# Designing a minibinder against a Herbaspirillum hydroxylase

The target is a hydroxylase from Herbaspirillum.

Target sequence: MAAITDVSAPFPYDGPHALQGPIQQALTRVIDPELALSIVDVGLIYSVRVADGVAHVELTMTSPACPLSEVVLDDARTEMRKVLPAGHGLDIQLVWEPPWEPARMSAKARHLMGW

Starting binder: SREEIAEKLYEMMKDLAEELLAMDLDDPDWYDVAYEFMDVGNQAMMYVDDEELRDEGDDLVLELWPYYNDEDKEAFIEVLKELWAIAKDYFENR

Backbone model:
Amino acid sequence: MAAITDVSAPFPYDGPHALQGPIQQALTRVIDPELALSIVDVGLIYSVRVADGVAHVELTMTSPACPLSEVVLDDARTEMRKVLPAGHGLDIQLVWEPPWEPARMSAKARHLMGW
Amino acid sequence: SREEIAEKLYEMMKDLAEELLAMDLDDPDWYDVAYEFMDVGNQAMMYVDDEELRDEGDDLVLELWPYYNDEDKEAFIEVLKELWAIAKDYFENR
């Protein structure tokens, strides 16, 4: 597994190798409306697991008080459907543990924000 | 602003494409730069407001993943050139 971690995958992924890239592409397209940044670059994706024909995504928000979580979830469902094989199930869960923190943001996110 | 983000993403995409095209194929950093090109290129295509061009670019990014995974650097570069041509035409001529 050392070679995969050398590429610095943006979130843990457990599933068919051929789907990893397309799933990353899909989730990267989902924008956090408060930060105007990709949820992948904000660090909101905690895990993706594809098993038994179902993709399971654990997603969080920067705050439990965020009123736009359903927009983000709906956008994630839409983008994932574009890349998942026909007939695959999709289960996106909003999770709160561990709480999100700024250290999860990517270097690209910091550059885009001008930090 | 949306315009500022789009400009930064395209500038990053351009820099990464130019780096990959100049790089020796056996450079130990090749896969890191190629990975970042795919990520940045994917995001830059979000800001192409021409739906047909955006869809074409999206398909090209999806095509890059198998070549990246199979370590087919020459095929990756050929698809990169196609993708960058779309982005260059859009971002530099609007």

All structures and binding outcomes here are computed predictions, and none has been measured in an experiment.

## Round 1

Q: What does L64M/W84Y, in the binder's third and fourth helices, do?

A: The pair is predicted to be helpful and becomes the incumbent, the best design so far. Neither position holds a steady target contact before or after. Elsewhere, binder Tyr47 gains a hydrogen bond to the target's Ala36 backbone, and binder Asp58 engages target Gln25 and Arg29 more fully, so the benefit may be indirect.

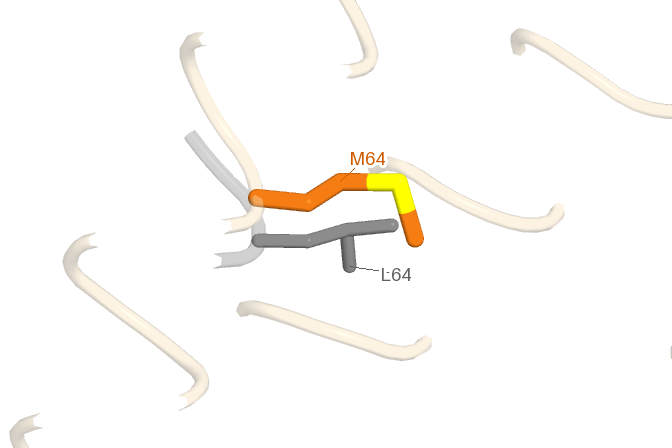
L64M, with no target residue near enough to draw; close-ups show old side chains in gray, new ones in orange and target residues in blue. Each close-up shows one of several predicted models, with close polar atoms joined by dashes; a bond that most other predictions lack is treated as absent in the text.

## Round 2

Q: How does Y35D/E36I/L62K, across helices 2 and 3, fare?

A: It is predicted to be very harmful. In the incumbent, Tyr35 hydrogen-bonds to target Ser8 and Gln24, Glu36 grazes target Lys108, and Leu62 rests against target Pro22, Gln25 and Val83. The variant cannot be placed reliably on the target, perhaps because charges replace side chains suited to packing.

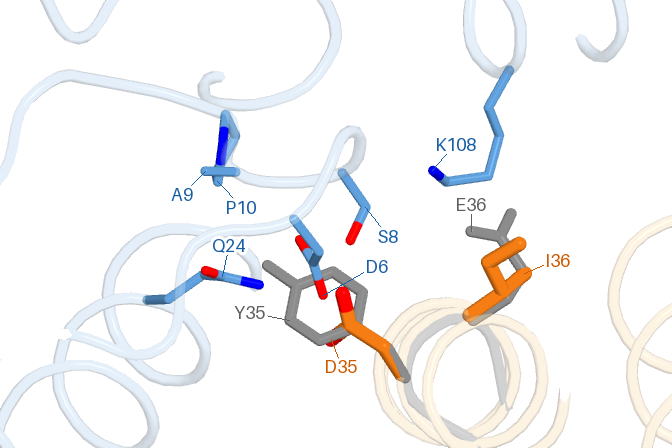
E36I and Y35D laid onto the earlier design's pose, with target Ser8, Gln24 and Lys108.

## Round 3

Q: What about R2I, at the start of helix 1?

A: This substitution is predicted to be helpful and is kept. Binder Arg2 has no steady partner, whereas Ile2 just reaches target Ala36. A hydrophobic side chain plausibly suits that alanine's methyl group, though the contact is light.

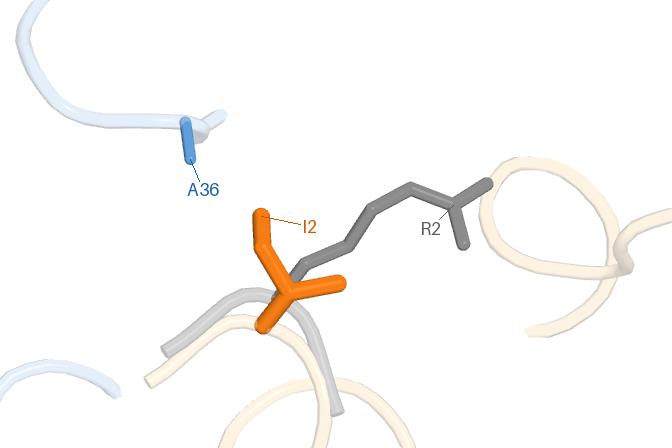
R2I beside target Ala36.

## Round 4

Q: What happens with D39N/Q43S/Y47L, all in helix 2?

A: The incumbent stays, as this set is predicted to be very harmful. Binder Asp39's salt bridge to target Lys108 becomes a hydrogen bond. The shorter Ser43 also bonds to that lysine but gives up glutamine's contacts with target Thr28 and Asp41. Binder Leu47 has no hydroxyl for the target's Ala36 backbone. Any of these losses could matter.

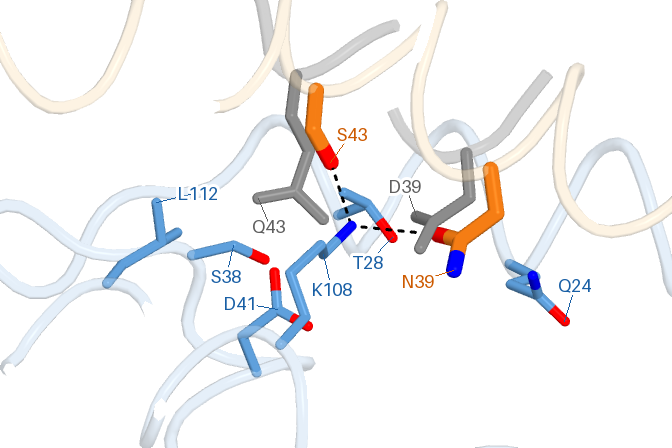
Q43S and D39N with target Thr28, Asp41 and Lys108.

## Round 5

Q: What comes of I5F/N42E/Q43Y, in helices 1 and 2?

A: It is predicted to be severely harmful, and no dependable binding pose emerges. The incumbent's Ile5 lies against target Leu37, its Asn42 hydrogen-bonds to target Gln25 and Arg29, and its Gln43 to target Asp41. All the replacements are larger, so crowding is a possible cause.

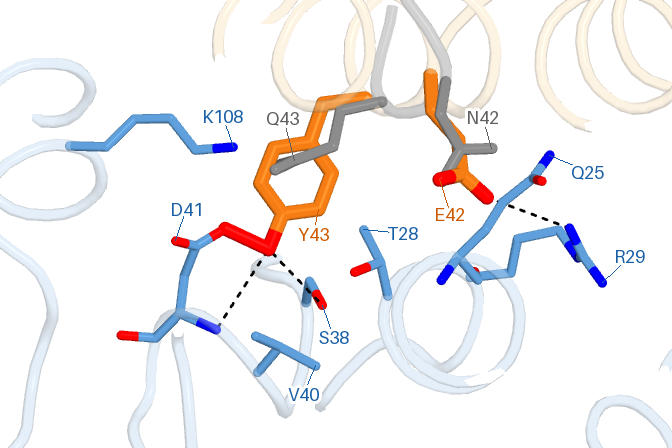
Q43Y and N42E with target Gln25, Thr28, Arg29 and Asp41.

## Round 6

Q: How does the binder take K8E/L60Y/L62Y, in helices 1 and 3?

A: The combination is predicted to be very harmful and is dropped. Binder Glu8 hydrogen-bonds to target His111, replacing lysine's bond to that residue's backbone, and position 60 stays out of contact. Binder Tyr62 keeps target Pro22 and Val83 but loses leucine's packing against target Gln25, suggesting that the ring fits less well.

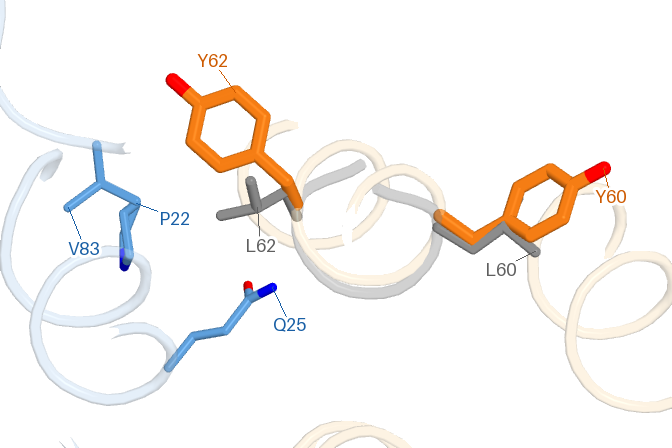
L62Y and L60Y with target Pro22, Gln25 and Val83.

## Round 7

Q: What does V40Q do in helix 2?

A: It is predicted to be harmless but no gain, so Val40 stays. Valine leans on target Lys108, which glutamine only brushes. Helix 1 loses some contacts while binder Met46 and Tyr47 gain others, and these shifts may cancel.

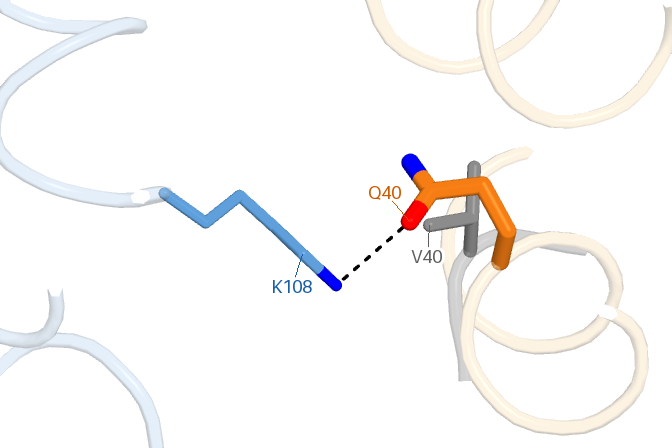
V40Q beside target Lys108.

## Round 8

Q: And D29S/Y35L/Y68E, in helices 2 and 3?

A: Predicted to be harmful, this set is discarded. Binder Tyr35 touches target Val7 and hydrogen-bonds to target Gln24, while leucine does neither. Binder position 29 has no steady contact, and Glu68 only skims target Ala2, making position 35 the likeliest cause.

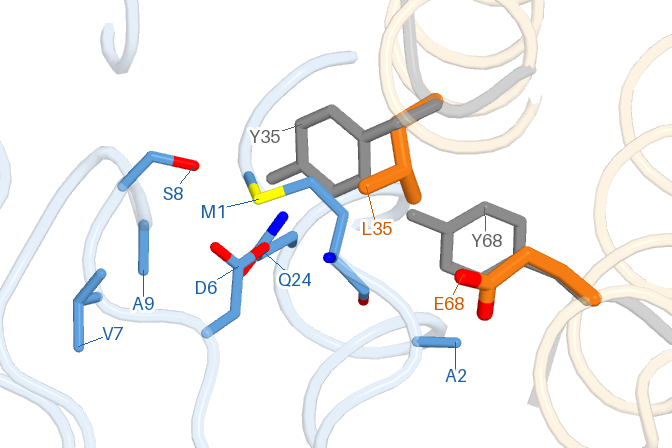
Y35L and Y68E with target Ala2, Val7 and Gln24.

## Round 9

Q: What is the effect of E4K/E56L/G57A, in helices 1 and 3?

A: The trio is predicted to be helpful and carries forward. None of these positions steadily touches the target in either form. However, binder Ile2 settles against target Ala36, and binder Trp65 gains a hydrogen bond to the target's Gly21 backbone. Alanine favors helices more than glycine does, so a steadier helix 3 is one possible explanation.

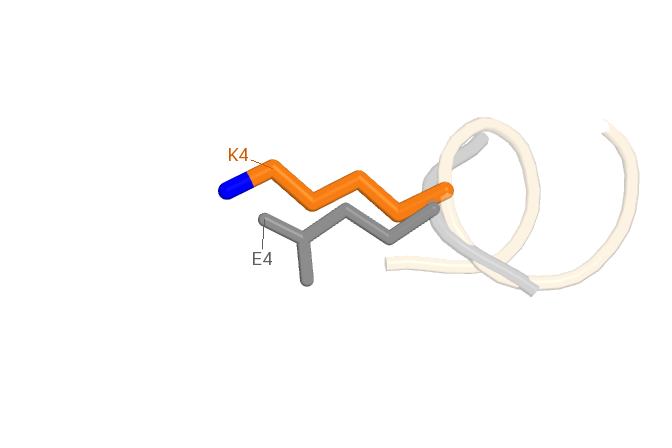
E4K, with no target residue close enough to show.

## Round 10

Q: Where does Y31L/D32Y/F91Y, in helices 2 and 4, lead?

A: To a new incumbent, since it is predicted to be helpful. Binder Asp32 hardly reaches target Val7, but Tyr32 lies against both Asp6 and Val7 in that loop. Adding ring surface and removing a negative charge near an aspartate could both contribute. Binder Tyr47 also gains contact with target Ile31. Binder positions 31 and 91 remain off the interface, though they may share the credit.

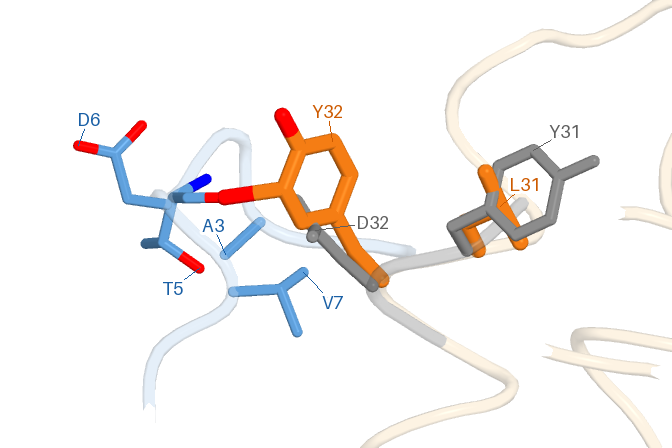
D32Y and Y31L with target Asp6 and Val7.

## Round 11

Q: What follows from Y32D/L62Y?

A: This pair is predicted to be very harmful and is set aside. Binder Asp32 lets go of target Asp6 and Val7, merely grazing target Ile4. Binder Tyr62 again loses packing against target Gln25, and binder Asn42 does too. L62Y also appears in round 6, which casts suspicion on it without isolating it.

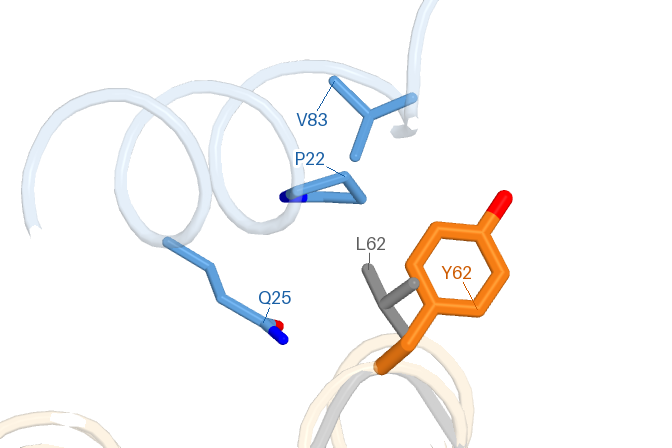
L62Y with target Pro22, Gln25 and Val83.

## Round 12

Q: How does W65D/N69Y, late in helix 3, turn out?

A: It is predicted to be severely harmful, leaving no trustworthy pose. The incumbent's Trp65 covers target Gly21 and Pro22 and hydrogen-bonds to target Gln25, while its Asn69 scarcely meets target His17. Glycine leaves room on a helix surface for a broad ring, and a small, charged aspartate is probably a poor stand-in.

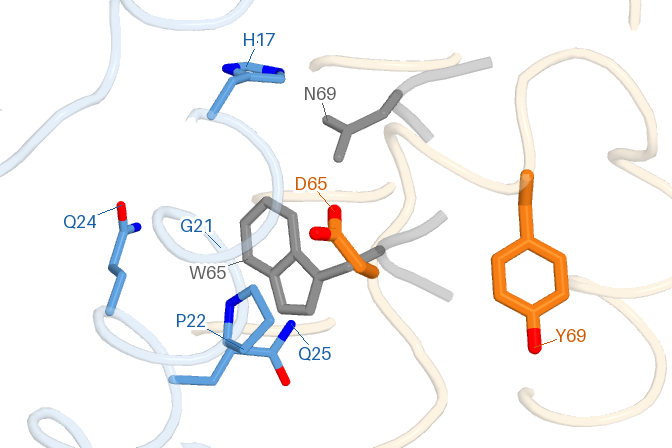
W65D and N69Y with target His17, Gly21, Pro22 and Gln25.

## Round 13

Q: What about L9F/N42L/L62V, spread over helices 1 to 3?

A: The incumbent holds, because these substitutions are predicted to be very harmful together. Binder Phe9 keeps target Leu112 and adds target Lys108. But binder Leu42 cannot make asparagine's hydrogen bonds to target Gln25 and Arg29, and the shorter Val62 loses target Pro22 and Val83. Those losses probably outweigh the added packing.

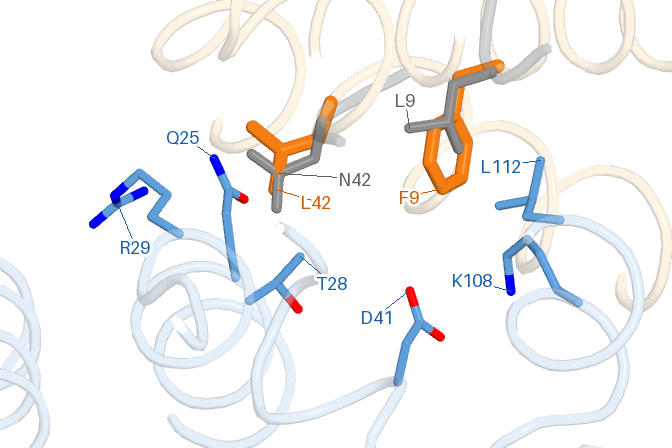
N42L and L9F with target Gln25, Arg29, Lys108 and Leu112.

## Round 14

Q: What does Y35Q do in helix 2?

A: It is predicted to be harmful, so tyrosine stays. Binder Gln35 still touches target Val7 but lacks the hydrogen bond to target Gln24. As the only substitution, it accounts for the outcome. Tyrosine's rigid ring probably holds its hydroxyl where a flexible glutamine does not settle.

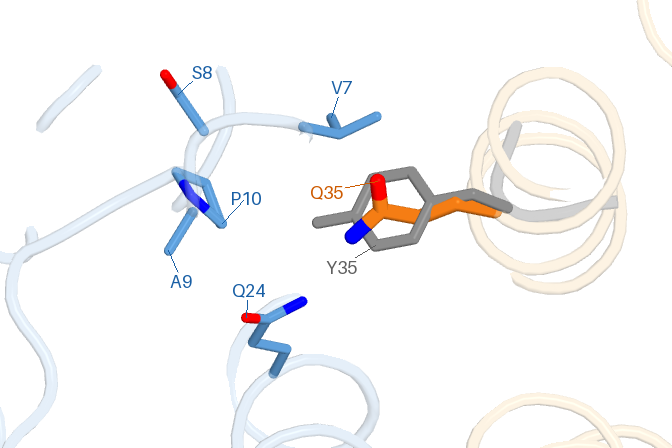
Y35Q with target Val7 and Gln24.

## Round 15

Q: How does helix 2 respond to Y32F/E36Q/N42T?

A: The set is predicted to be harmful and is not kept. Binder Phe32 loses target Asp6 and only brushes Val7, while binder Gln36 gives up a faint contact with target Lys108. Binder Thr42 still touches target Arg29 but makes none of asparagine's hydrogen bonds, a plausible cost that echoes round 13.

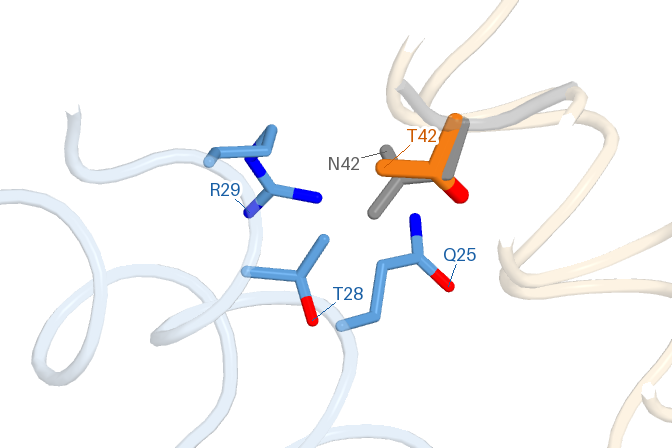
N42T with target Gln25, Thr28 and Arg29.

## Round 16

Q: What comes of E19M/Y32R/V33I, in helices 1 and 2?

A: It is predicted to be harmless, about level with the incumbent, which stays. Binder Arg32 keeps packing against target Val7, though not Asp6, and binder positions 19 and 33 make no steady contact either way. Arginine's long carbon chain may partly replace the ring.

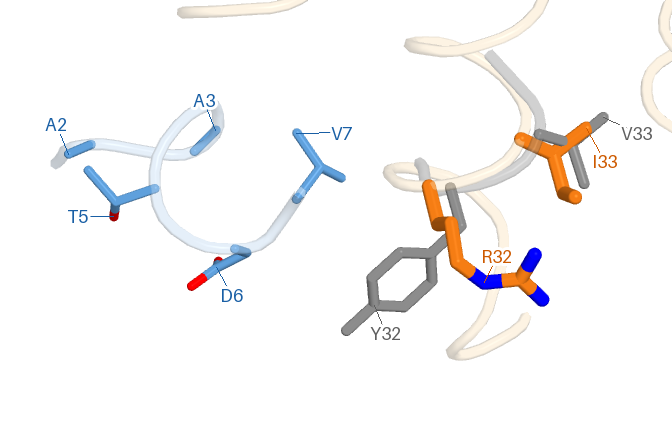
Y32R and V33I with target Asp6 and Val7.

## Round 17

Q: And E19R/D39F, in the same helices?

A: This pair is predicted to be harmful and is dropped. Binder position 19 remains out of contact. Binder Phe39 lies against target Gln24, Gln25 and Thr28 but forfeits the salt bridge to target Lys108. That bridge seems worth more than the new packing, even though aspartate sits near the like charge of target Asp41.

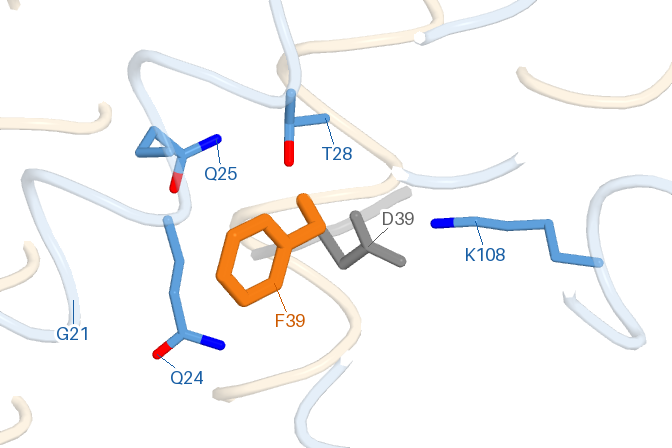
D39F with target Gln24, Gln25, Thr28 and Lys108.

## Round 18

Q: What happens with Q43K/V61T/M64L, in helices 2 and 3?

A: Predicted to be very harmful, it leaves the incumbent in place. Binder Lys43 turns a hydrogen bond with target Asp41 into a salt bridge, but brings positive charge near target Lys108, which may offset the gain. Binder Thr61 touches target Gln25 as valine does, and M64L reverses part of round 1 outside the interface. The contacts do not clearly explain so large a drop.

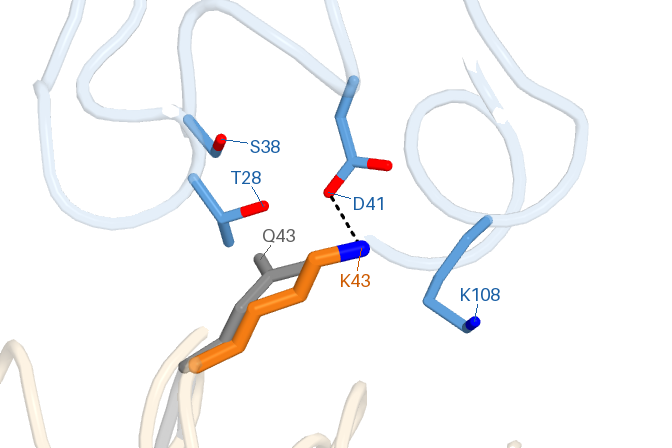
Q43K with target Thr28, Asp41 and Lys108.

## Round 19

Q: How does K8M/E19W, in helix 1, fare?

A: It is predicted to be harmless, with no advantage, and is not adopted. Binder Met8 rests against target His111 and Leu112 without lysine's hydrogen bond to the His111 backbone, suggesting that bond is dispensable. Binder Trp19, like the glutamate it replaces, finds no steady partner.

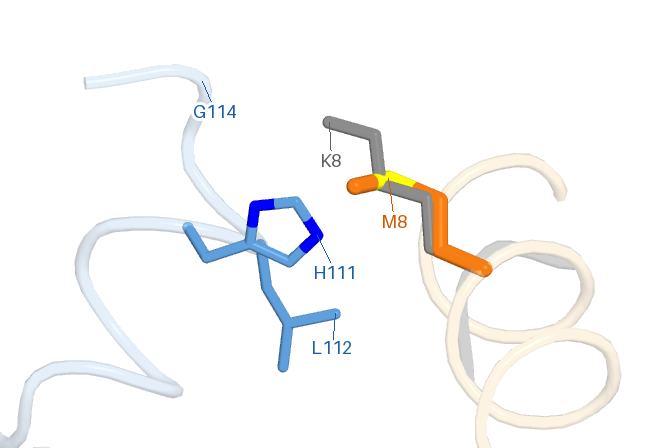
K8M with target His111 and Leu112.

## What this target wants

The best design comes from round 10 and is predicted to be far better than the start. It carries R2I/E4K/Y31L/D32Y/E56L/G57A/L64M/W84Y/F91Y.

Final binder: SIEKIAEKLYEMMKDLAEELLAMDLDDPDWLYVAYEFMDVGNQAMMYVDDEELRDLADDLVLEMWPYYNDEDKEAFIEVLKELYAIAKDYYENR

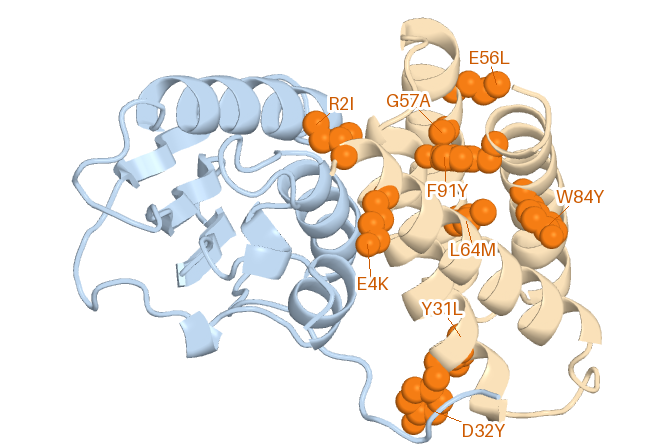
The final complex, with the target in pale blue, the binder in pale orange and side chains that differ from the start as orange spheres.

The predictions favor a binder whose helices 2 and 3 grip the target helix from Gly21 to Arg29. On helix 3, that means a broad ring at Trp65 and a medium-sized hydrophobic side chain at Leu62, with Asp58 pairing with target Arg29. On helix 2, it means well-placed polar groups: Tyr35 for target Gln24, Asp39 for target Lys108, Asn42 for target Gln25 and Arg29, and a neutral Gln43 for target Asp41. Of these binder residues, only Tyr35 is tested alone, so the others rest on contacts or grouped substitutions.

At the edges, the predictions favor a hydrophobic Ile2 and the hydroxyl of Tyr47 near target Ala36, plus a side chain at binder position 32 long enough to lie against target Val7. Binder positions 8, 19 and 40 appear more tolerant, and substitutions outside the interface can be helpful too.

The predictions disfavor sets that put charge at binder positions 35, 43, 62 or 65, resize Leu62, or trade the polar bonds of Asp39 and Asn42 for extra hydrophobic surface.